# Designing a minibinder against NusG

How can a small helical protein grip a surface that mixes greasy patches with charged side chains? Leucines and prolines offer nonpolar contact, while nearby lysine and arginine carry charges that are costly to bury without a partner. The surface belongs to the transcription termination/antitermination protein NusG from Eubacteriales.

Target sequence: METDMKWYAIFVETGQEEKLKQLIDTLYPDDNIKILIPKRRLIERRQGKKHEVIKILFPGYVLIQTVMAVSMYYRLSRLPMVYSILKDECEPVPIRDEEMAVILSLTSEGDTIGFSEVYREGDRIVVINGPLKGLEGIIEKFDARKNRIKVCIQFLGREKRIDLGAHLVDKCRP

Starting binder: MRYELFKKVSELIKKTKSVDELEKLLKKFSEDEVIMFVYLYMLYFEENNGDSEEFQEFVKILRKRVNQ

The two are predicted to dock like this:
């Protein structure tokens, strides 16, 4: 593994995240660029019916793993939907390893975070299966009726409270 | 505003008979203008048909201009 490959947050016009990915893939197909736009699968009720939807986890941000040389910074920053690349004064700043580790864990099966299976044990929420398994510490509350579990994660040095999908299950499933 | 420029470039590409001639034509535009053409062309084909042989050939030429 290249030790100078790091993850960076690209701030873009909201709604243009996938188009940025498409434009990078079109313009720079031979470059060593990995692009992650984390998404979450949720259930919404419309007109009394349940519908699965997919929403971007961090609207306005695209995560890119690359060697951020000066030329790469320039090539990304000039793209029309890009507002900025996360930086400290004039230097791009990688996403903190501890923040990125949580994001990568949640997206280990793909860019879309699926449903977790959970049950209540007293005041605690226990994850039996799914992307939140082993991450119970970030869980704040669970709404079984809405199939929503609220988590608190760190992103770019700030707390973000985000709903993920979850199903209430029976502890004795097998 | 950028739409009229996109239309003009699209018509010039359709009239151009060779890759070399097209590359010379594209040097009249800045790299940022060429990137905007790729972006607008992607939006146009996404709305209409997605993938065409013309678009793929166009992208190859634009990629060369941007990556020089």
């Amino acid at each position: 593994m290249e030790t100078d490959m790091k993850w960076y947050a690209i701030f873009v016009e909201t709604g243009q995240e996938e188009k940025l990915k498409q434009l990078i893939d079109t313009l720079y197909p031979d470059d060593n660029i990995k692009i992650l736009i984390p998404k979450r699968r949720l259930i919404e009720r419309r007109q009394g019916k349940k519908h699965e939807v997919i929403k971007i986890l961090f609207p306005g941000y695209v995560l890119i793993q690359t060697v951020m040389a000066v030329s790469m910074y320039y090539r990304l920053s000039r793209l029309p939907m890009v507002y900025s690349i996360l930086k400290d004064e004039c230097e791009p700043v990688p996403i903190r390893d501890e923040e990125m580790a949580v994001i990568l864990s949640l997206t280990s099966e793909g860019d879309t975070i699926g449903f977790s299976e959970v049950y209540r044990e007293g005041d605690r929420i226990v994850v039996i299966n799914g992307p939140l398994k082993g991450l119970e510490g970030i869980i704040e509350k669970f709404d079984a009726r809405k199939n929503r579990i609220k988590v608190c994660i760190q992103f770019l040095g700030r707390e973000k409270r985000i709903d993920l999908g979850a199903h209430l299950v029976d502890k004795c499933r097998p | 505003m950028r739409y009229e420029l996109f239309k003009k470039v699209s018509e010039l590409i359709k009239k151009t008979k060779s890759v070399d001639e097209l590359e010379k034509l594209l040097k009249k535009f800045s790299e940022d203008e060429v990137i905007m053409f790729v972006y607008l062309y992607m939006l146009y084909f996404e709305e209409n048909n997605g993938d065409s042989e013309e678009f793929q050939e166009f992208v190859k030429i634009l990629r060369k201009r941007v990556n020089q």

All structures and effects here come from comparing computed models, not from measurement. Mutations are always in the binder, which initially meets the target through helices 3 and 4. Each mutant is built on, and compared with, the best design so far.

## V38A

V38, in helix 3, rests against target L23 and L27. What happens when it shrinks?

Prediction: Computed binding is about unchanged, and valine stays. Alanine hardly reaches either leucine, but binder I35 picks up target P80 and helix 4's contacts shift, which may compensate.

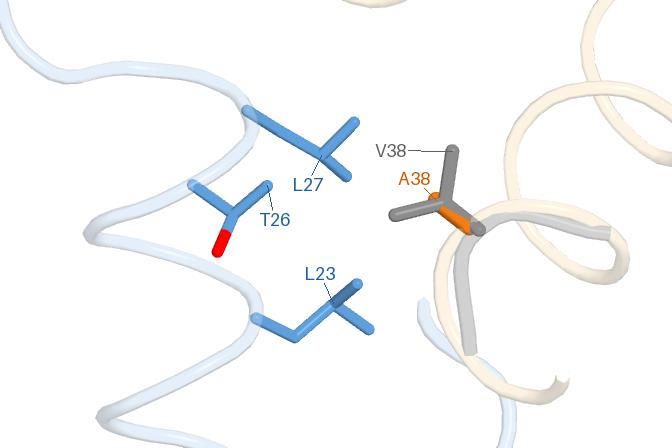
V38A beside target L23, T26 and L27, with the old side chain gray, the new one orange and target residues blue. These views use one predicted model apiece and draw its polar contacts as dashes; only those that persist from model to model count as bonds in the text.

## I35Y and Y39I

In helix 3, I35 contacts target L27 and R78. Y39 hydrogen-bonds to target Q16 and lies against K19, L23, P80 and M81. Can the aromatic and branched residues trade places?

Prediction: The modelled interaction gets weaker, with no reliable pose. Isoleucine cannot supply tyrosine's hydrogen bond, and a ring may crowd position 35.

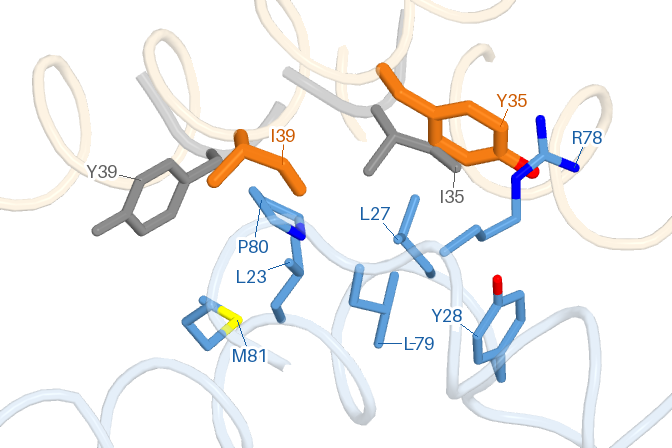
I35Y and Y39I, laid onto the earlier pose, near target L23, L27, R78 and P80.

## L43K and V66A

L43 in helix 3 leans on target K19, while V66 in helix 4 grazes target Y28. How do lysine and alanine fare?

Prediction: The mutant is expected to be a weaker binder, and its placement is uncertain. The new lysine may repel target K19, though V66A could contribute.

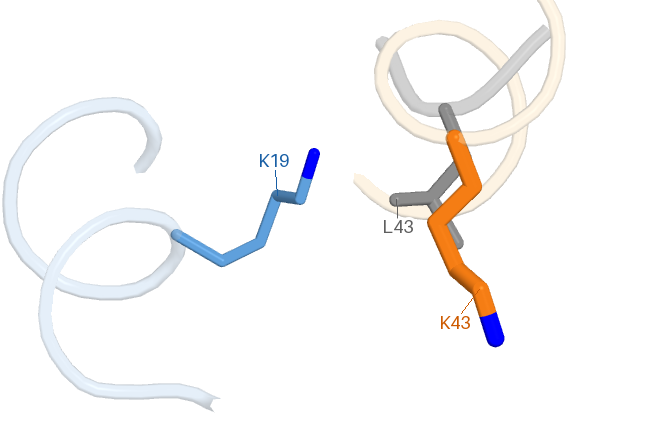
L43K beside target K19.

## E31Y, D32E and V59I

E31 and D32 in helix 3 both form salt bridges with target R78, and V59 in helix 4 touches target T26. What follows from changing all three?

Prediction: The mutant comes out level and is not kept. Y31 only brushes the arginine, E32 preserves the bridge, and I59 still meets target T26. One acid may be enough for the arginine.

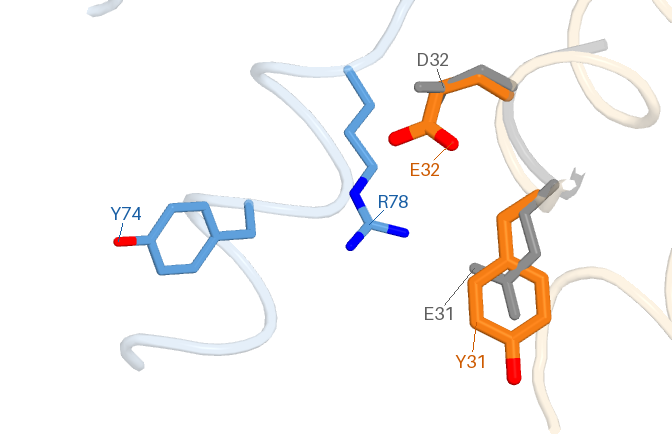
E31Y and D32E near target Y74 and R78.

## Y39R

Y39 sits among target K19, L23, P80 and M81 and hydrogen-bonds to Q16. Can arginine, another hydrogen-bond donor, stand in?

Prediction: Computed binding goes down, and no convincing pose emerges. This lone mutation probably trades a well-fitted ring for a positive charge in greasy surroundings, close to target K19.

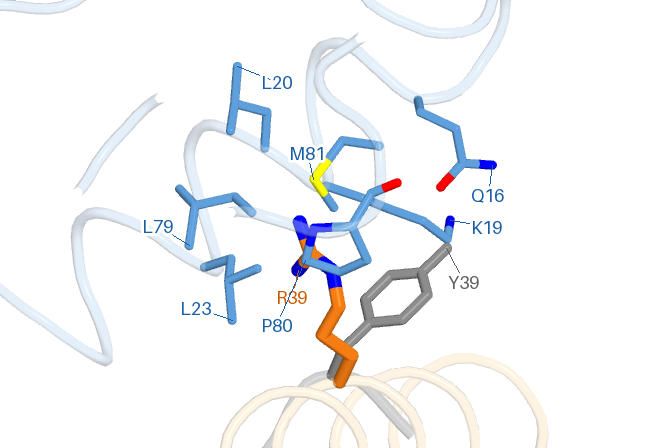
Y39R, laid onto the earlier pose, among target Q16, K19, L23, P80 and M81.

## D32M and M42Q

D32 pairs with target R78, and M42 in helix 3 covers target Q22, L23 and T26. What if the first turns nonpolar and the second polar?

Prediction: The mutant comes out behind in the prediction, without a settled pose. Losing the salt bridge or putting an amide against the target's leucine could each be responsible.

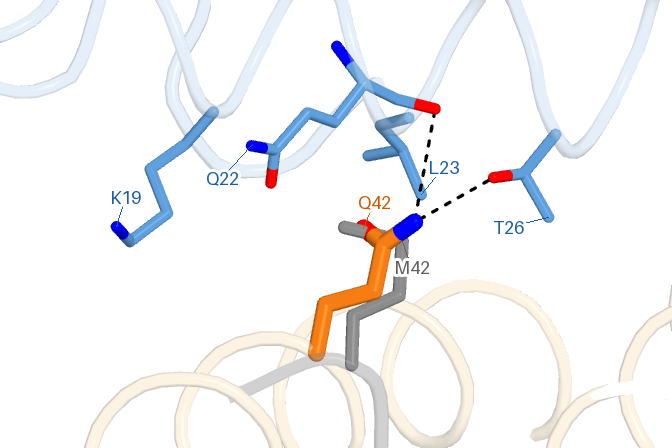
M42Q near target K19, Q22, L23 and T26.

## M36K and E46F

In helix 3, M36 touches target P80 and E46 forms a salt bridge with target K19. What do lysine and phenylalanine do here?

Prediction: The pair is predicted to weaken binding, leaving the docking uncertain. Phenylalanine cannot balance the charge of target K19, and the added lysine may be unwelcome near target R78.

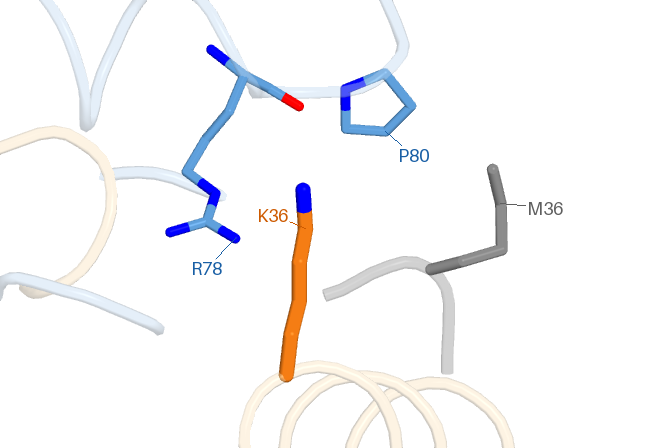
M36K, laid onto the earlier pose, near target R78 and P80.

## M36Y

M36 lies against target P80. How does an aromatic ring compare?

Prediction: The modelled interaction is much the same, so methionine remains. Tyrosine also packs against the proline, suggesting that either uncharged surface serves.

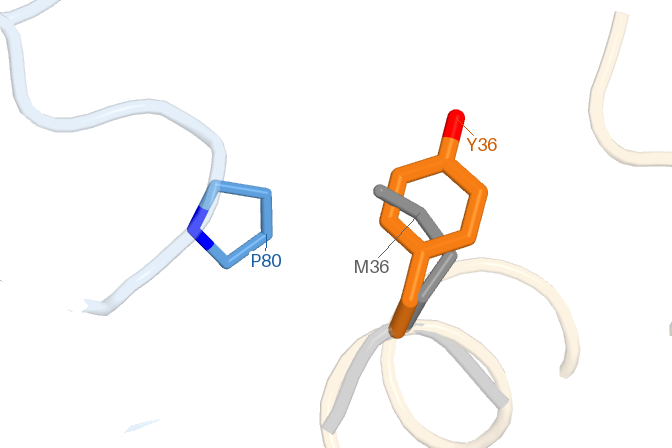
M36Y beside target P80.

## E31Y and V38P

E31 pairs with target R78, and V38 meets target L23 and L27. What happens with tyrosine and proline?

Prediction: Computed binding falls, and no dependable pose is found. Y31 was tolerated earlier, so suspicion falls on proline, which lacks the backbone NH a helix needs.

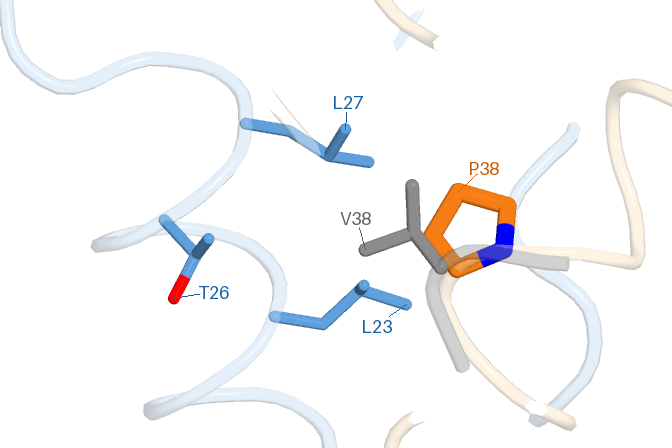
V38P beside target L23, T26 and L27.

## I35F, L43E and V66I

I35 contacts target L27 and R78, L43 meets target K19, and V66 skims target Y28. What do two larger hydrophobes and an acid bring?

Prediction: This mutant is expected to be a weaker binder, with its position unresolved. Glutamate could in principle pair with target K19, but any benefit may be outweighed by crowding at 35.

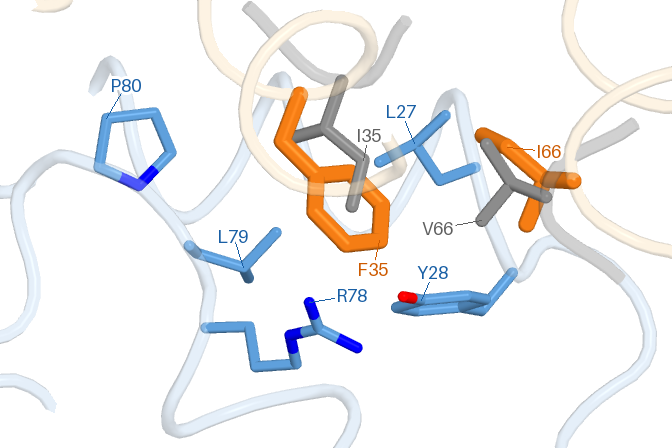
I35F and V66I near target L27, Y28, R78 and P80.

## K24E and E31I

K24, in helix 2, has no lasting target contact, while E31 forms a salt bridge with target R78. What follows from reversing one charge and removing the other?

Prediction: Computed binding goes up sharply, and this becomes the best design so far. I31 packs against the arginine, while binder V66 gains target L27 and V59 leaves target T26. Isoleucine plausibly covers the arginine's hydrocarbon stem while D32 handles its charge. E24 stays off the interface but could help indirectly, so neither mutation earns sole credit.

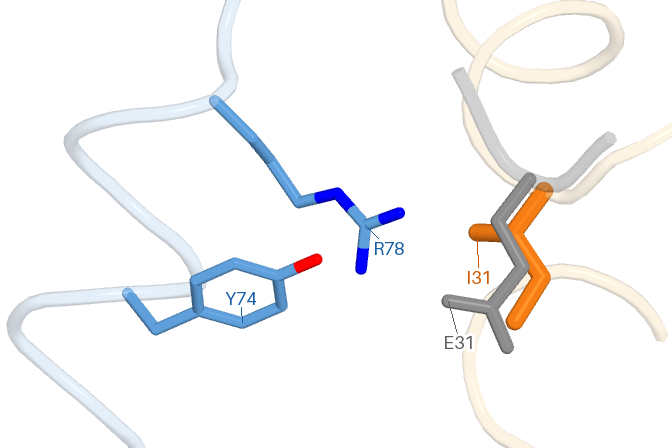
E31I near target Y74 and R78.

## I35F, V66E and N67W

I35 now touches target L27, R78 and L79, and V66 touches target L27. N67, in helix 4, contacts target Y28 and hydrogen-bonds to R75 and the L27 backbone. How do two rings and an acid fare?

Prediction: The modelled interaction gets much weaker, with no trustworthy pose. Tryptophan probably cannot reproduce asparagine's hydrogen bonds, glutamate suits a leucine neighbour poorly, and phenylalanine may crowd its site.

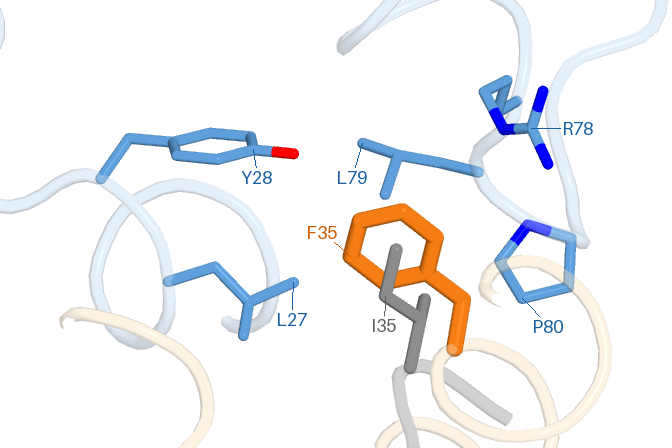
I35F among target L27, Y28, R78, L79 and P80.

## M42N and R63N

M42 meets target Q22 and L23. R63, in helix 4, hydrogen-bonds to the backbone of target T26 and lies along L27 and P29. Can asparagine do either job?

Prediction: The mutant comes out far behind in the prediction and cannot be placed reliably. Asparagine likely offers too little nonpolar surface at 42 and too little reach at 63.

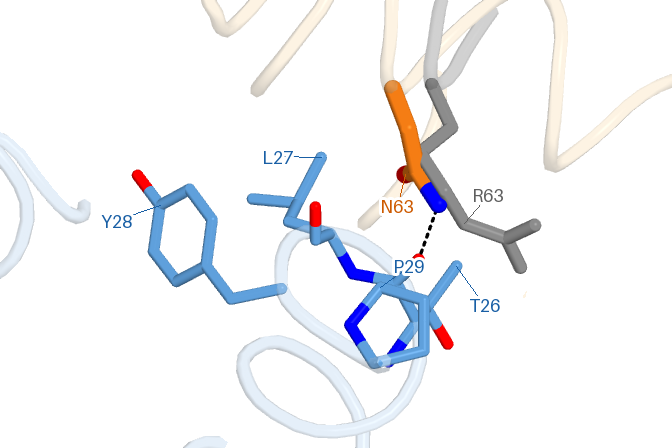
R63N near target T26, L27, Y28 and P29.

## I35L, L43I and V66T

I35 sits against target L27, R78 and L79, L43 against target K19, and V66 against target L27. What do three size-preserving mutations do?

Prediction: They are predicted to weaken binding greatly, and the pose becomes doubtful. Branching may matter at 35, or threonine may be too polar, but the contacts single out no cause.

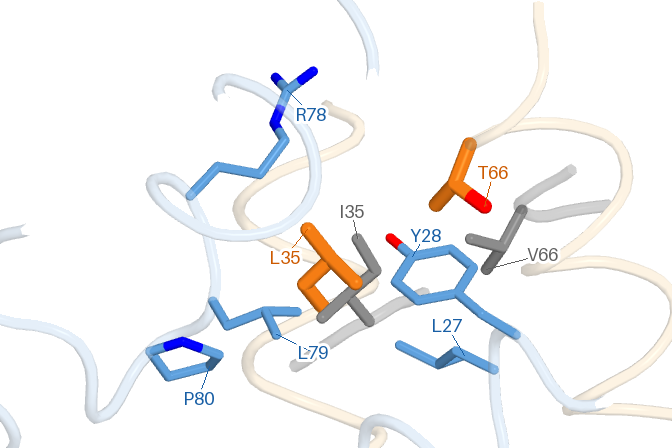
I35L and V66T near target L27, Y28, R78 and L79.

## L26V

L26, in helix 2, makes no steady contact with NusG. Does shortening it matter?

Prediction: Computed binding goes up, making this the best design so far. Valine also stays clear of the target, and binder V66 loses its contact with target L27. The contacts do not explain the gain; altered packing within the binder is one possibility.

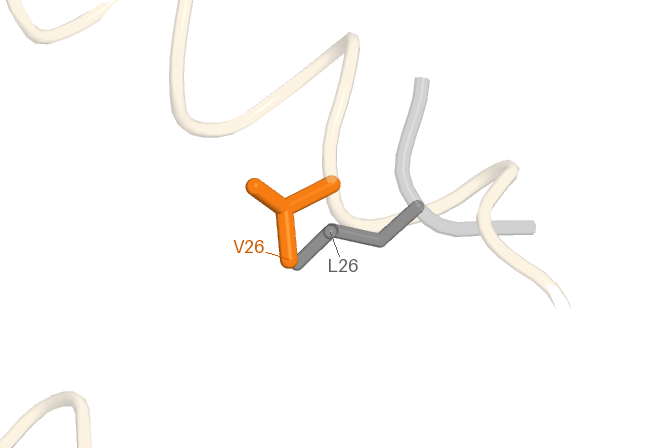
L26V, with the earlier binder laid onto the mutant's pose and no target residue near enough to draw.

## D32N, V38P and R63Q

D32 pairs with target R78, V38 contacts target L23 and L27, and R63 meets target L27, P29 and the T26 backbone. What comes of two amides and a proline?

Prediction: The mutant is expected to be a much weaker binder, lacking a credible pose. A lost salt bridge, a distorted helix and a shorter reach at 63 could all contribute.

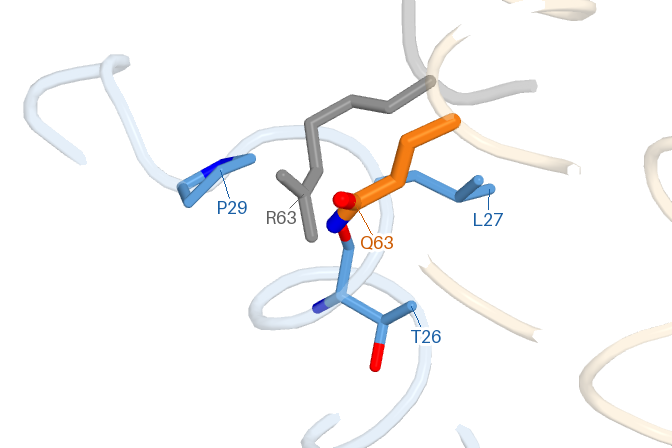
R63Q near target T26, L27 and P29.

## F6H, M42I and L43V

F6, in helix 1, has no regular target contact. M42 touches target Q22 and L23, and L43 touches target K19. How do histidine and two beta-branched residues fare?

Prediction: The modelled interaction gets stronger, and all three mutations are kept. I42 and V43 retain their predecessors' partners, and H6 stays off the target. Elsewhere, binder M1 gains target Q16, Y3 hydrogen-bonds to target E13, and I35 picks up target L79. H6 may help the N-terminus settle against NusG, though its effect is not isolated.

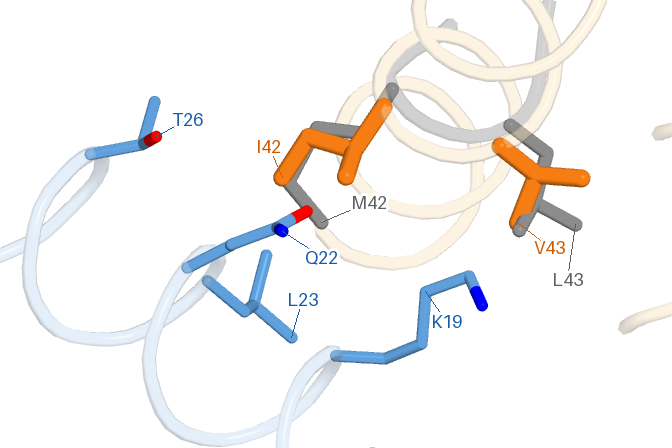
M42I and L43V near target K19, Q22, L23 and T26.

## What NusG wants from a binder

The best design overall carries F6H, K24E, L26V, E31I, M42I and L43V, and is predicted to bind far more strongly than the starting binder.

Final binder: MRYELHKKVSELIKKTKSVDELEELVKKFSIDEVIMFVYLYIVYFEENNGDSEEFQEFVKILRKRVNQ

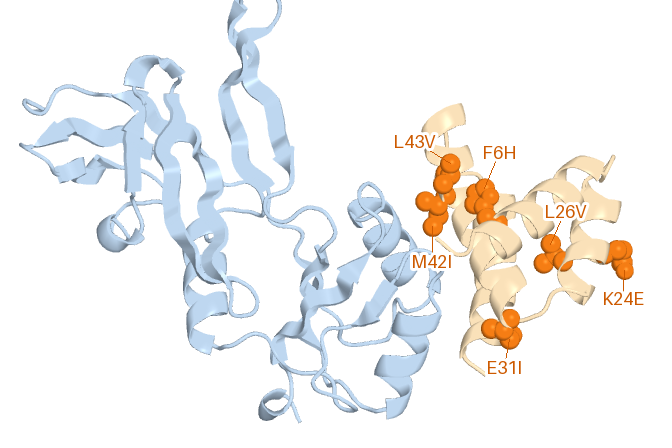
The final complex, with the target pale blue, the binder pale orange and side chains that differ from the start as orange spheres.

The predictions favor a largely nonpolar helix 3 over target L23, L27 and P80. It carries I35, Y39 with its hydrogen bond to target Q16, a small hydrophobe at 38, methionine or tyrosine at 36, and compact hydrophobes at 42 and 43.

Around that core, the favored design meets each of two positive target residues with a hydrophobe and an acid: I31 and D32 for target R78, V43 and E46 for target K19. Binder R63 and N67 hydrogen-bond to the target backbone at T26 and L27, while the binder's N-terminus reaches target E13, Q16 and P80.

The predictions disfavor arginine at 39. With less certainty, since the mutations came in groups, they also disfavor proline at 38, replacing I35, amides at 42 or 63, charges at 43, lysine at 36, tryptophan at 67, and losing the acid at 32 or 46.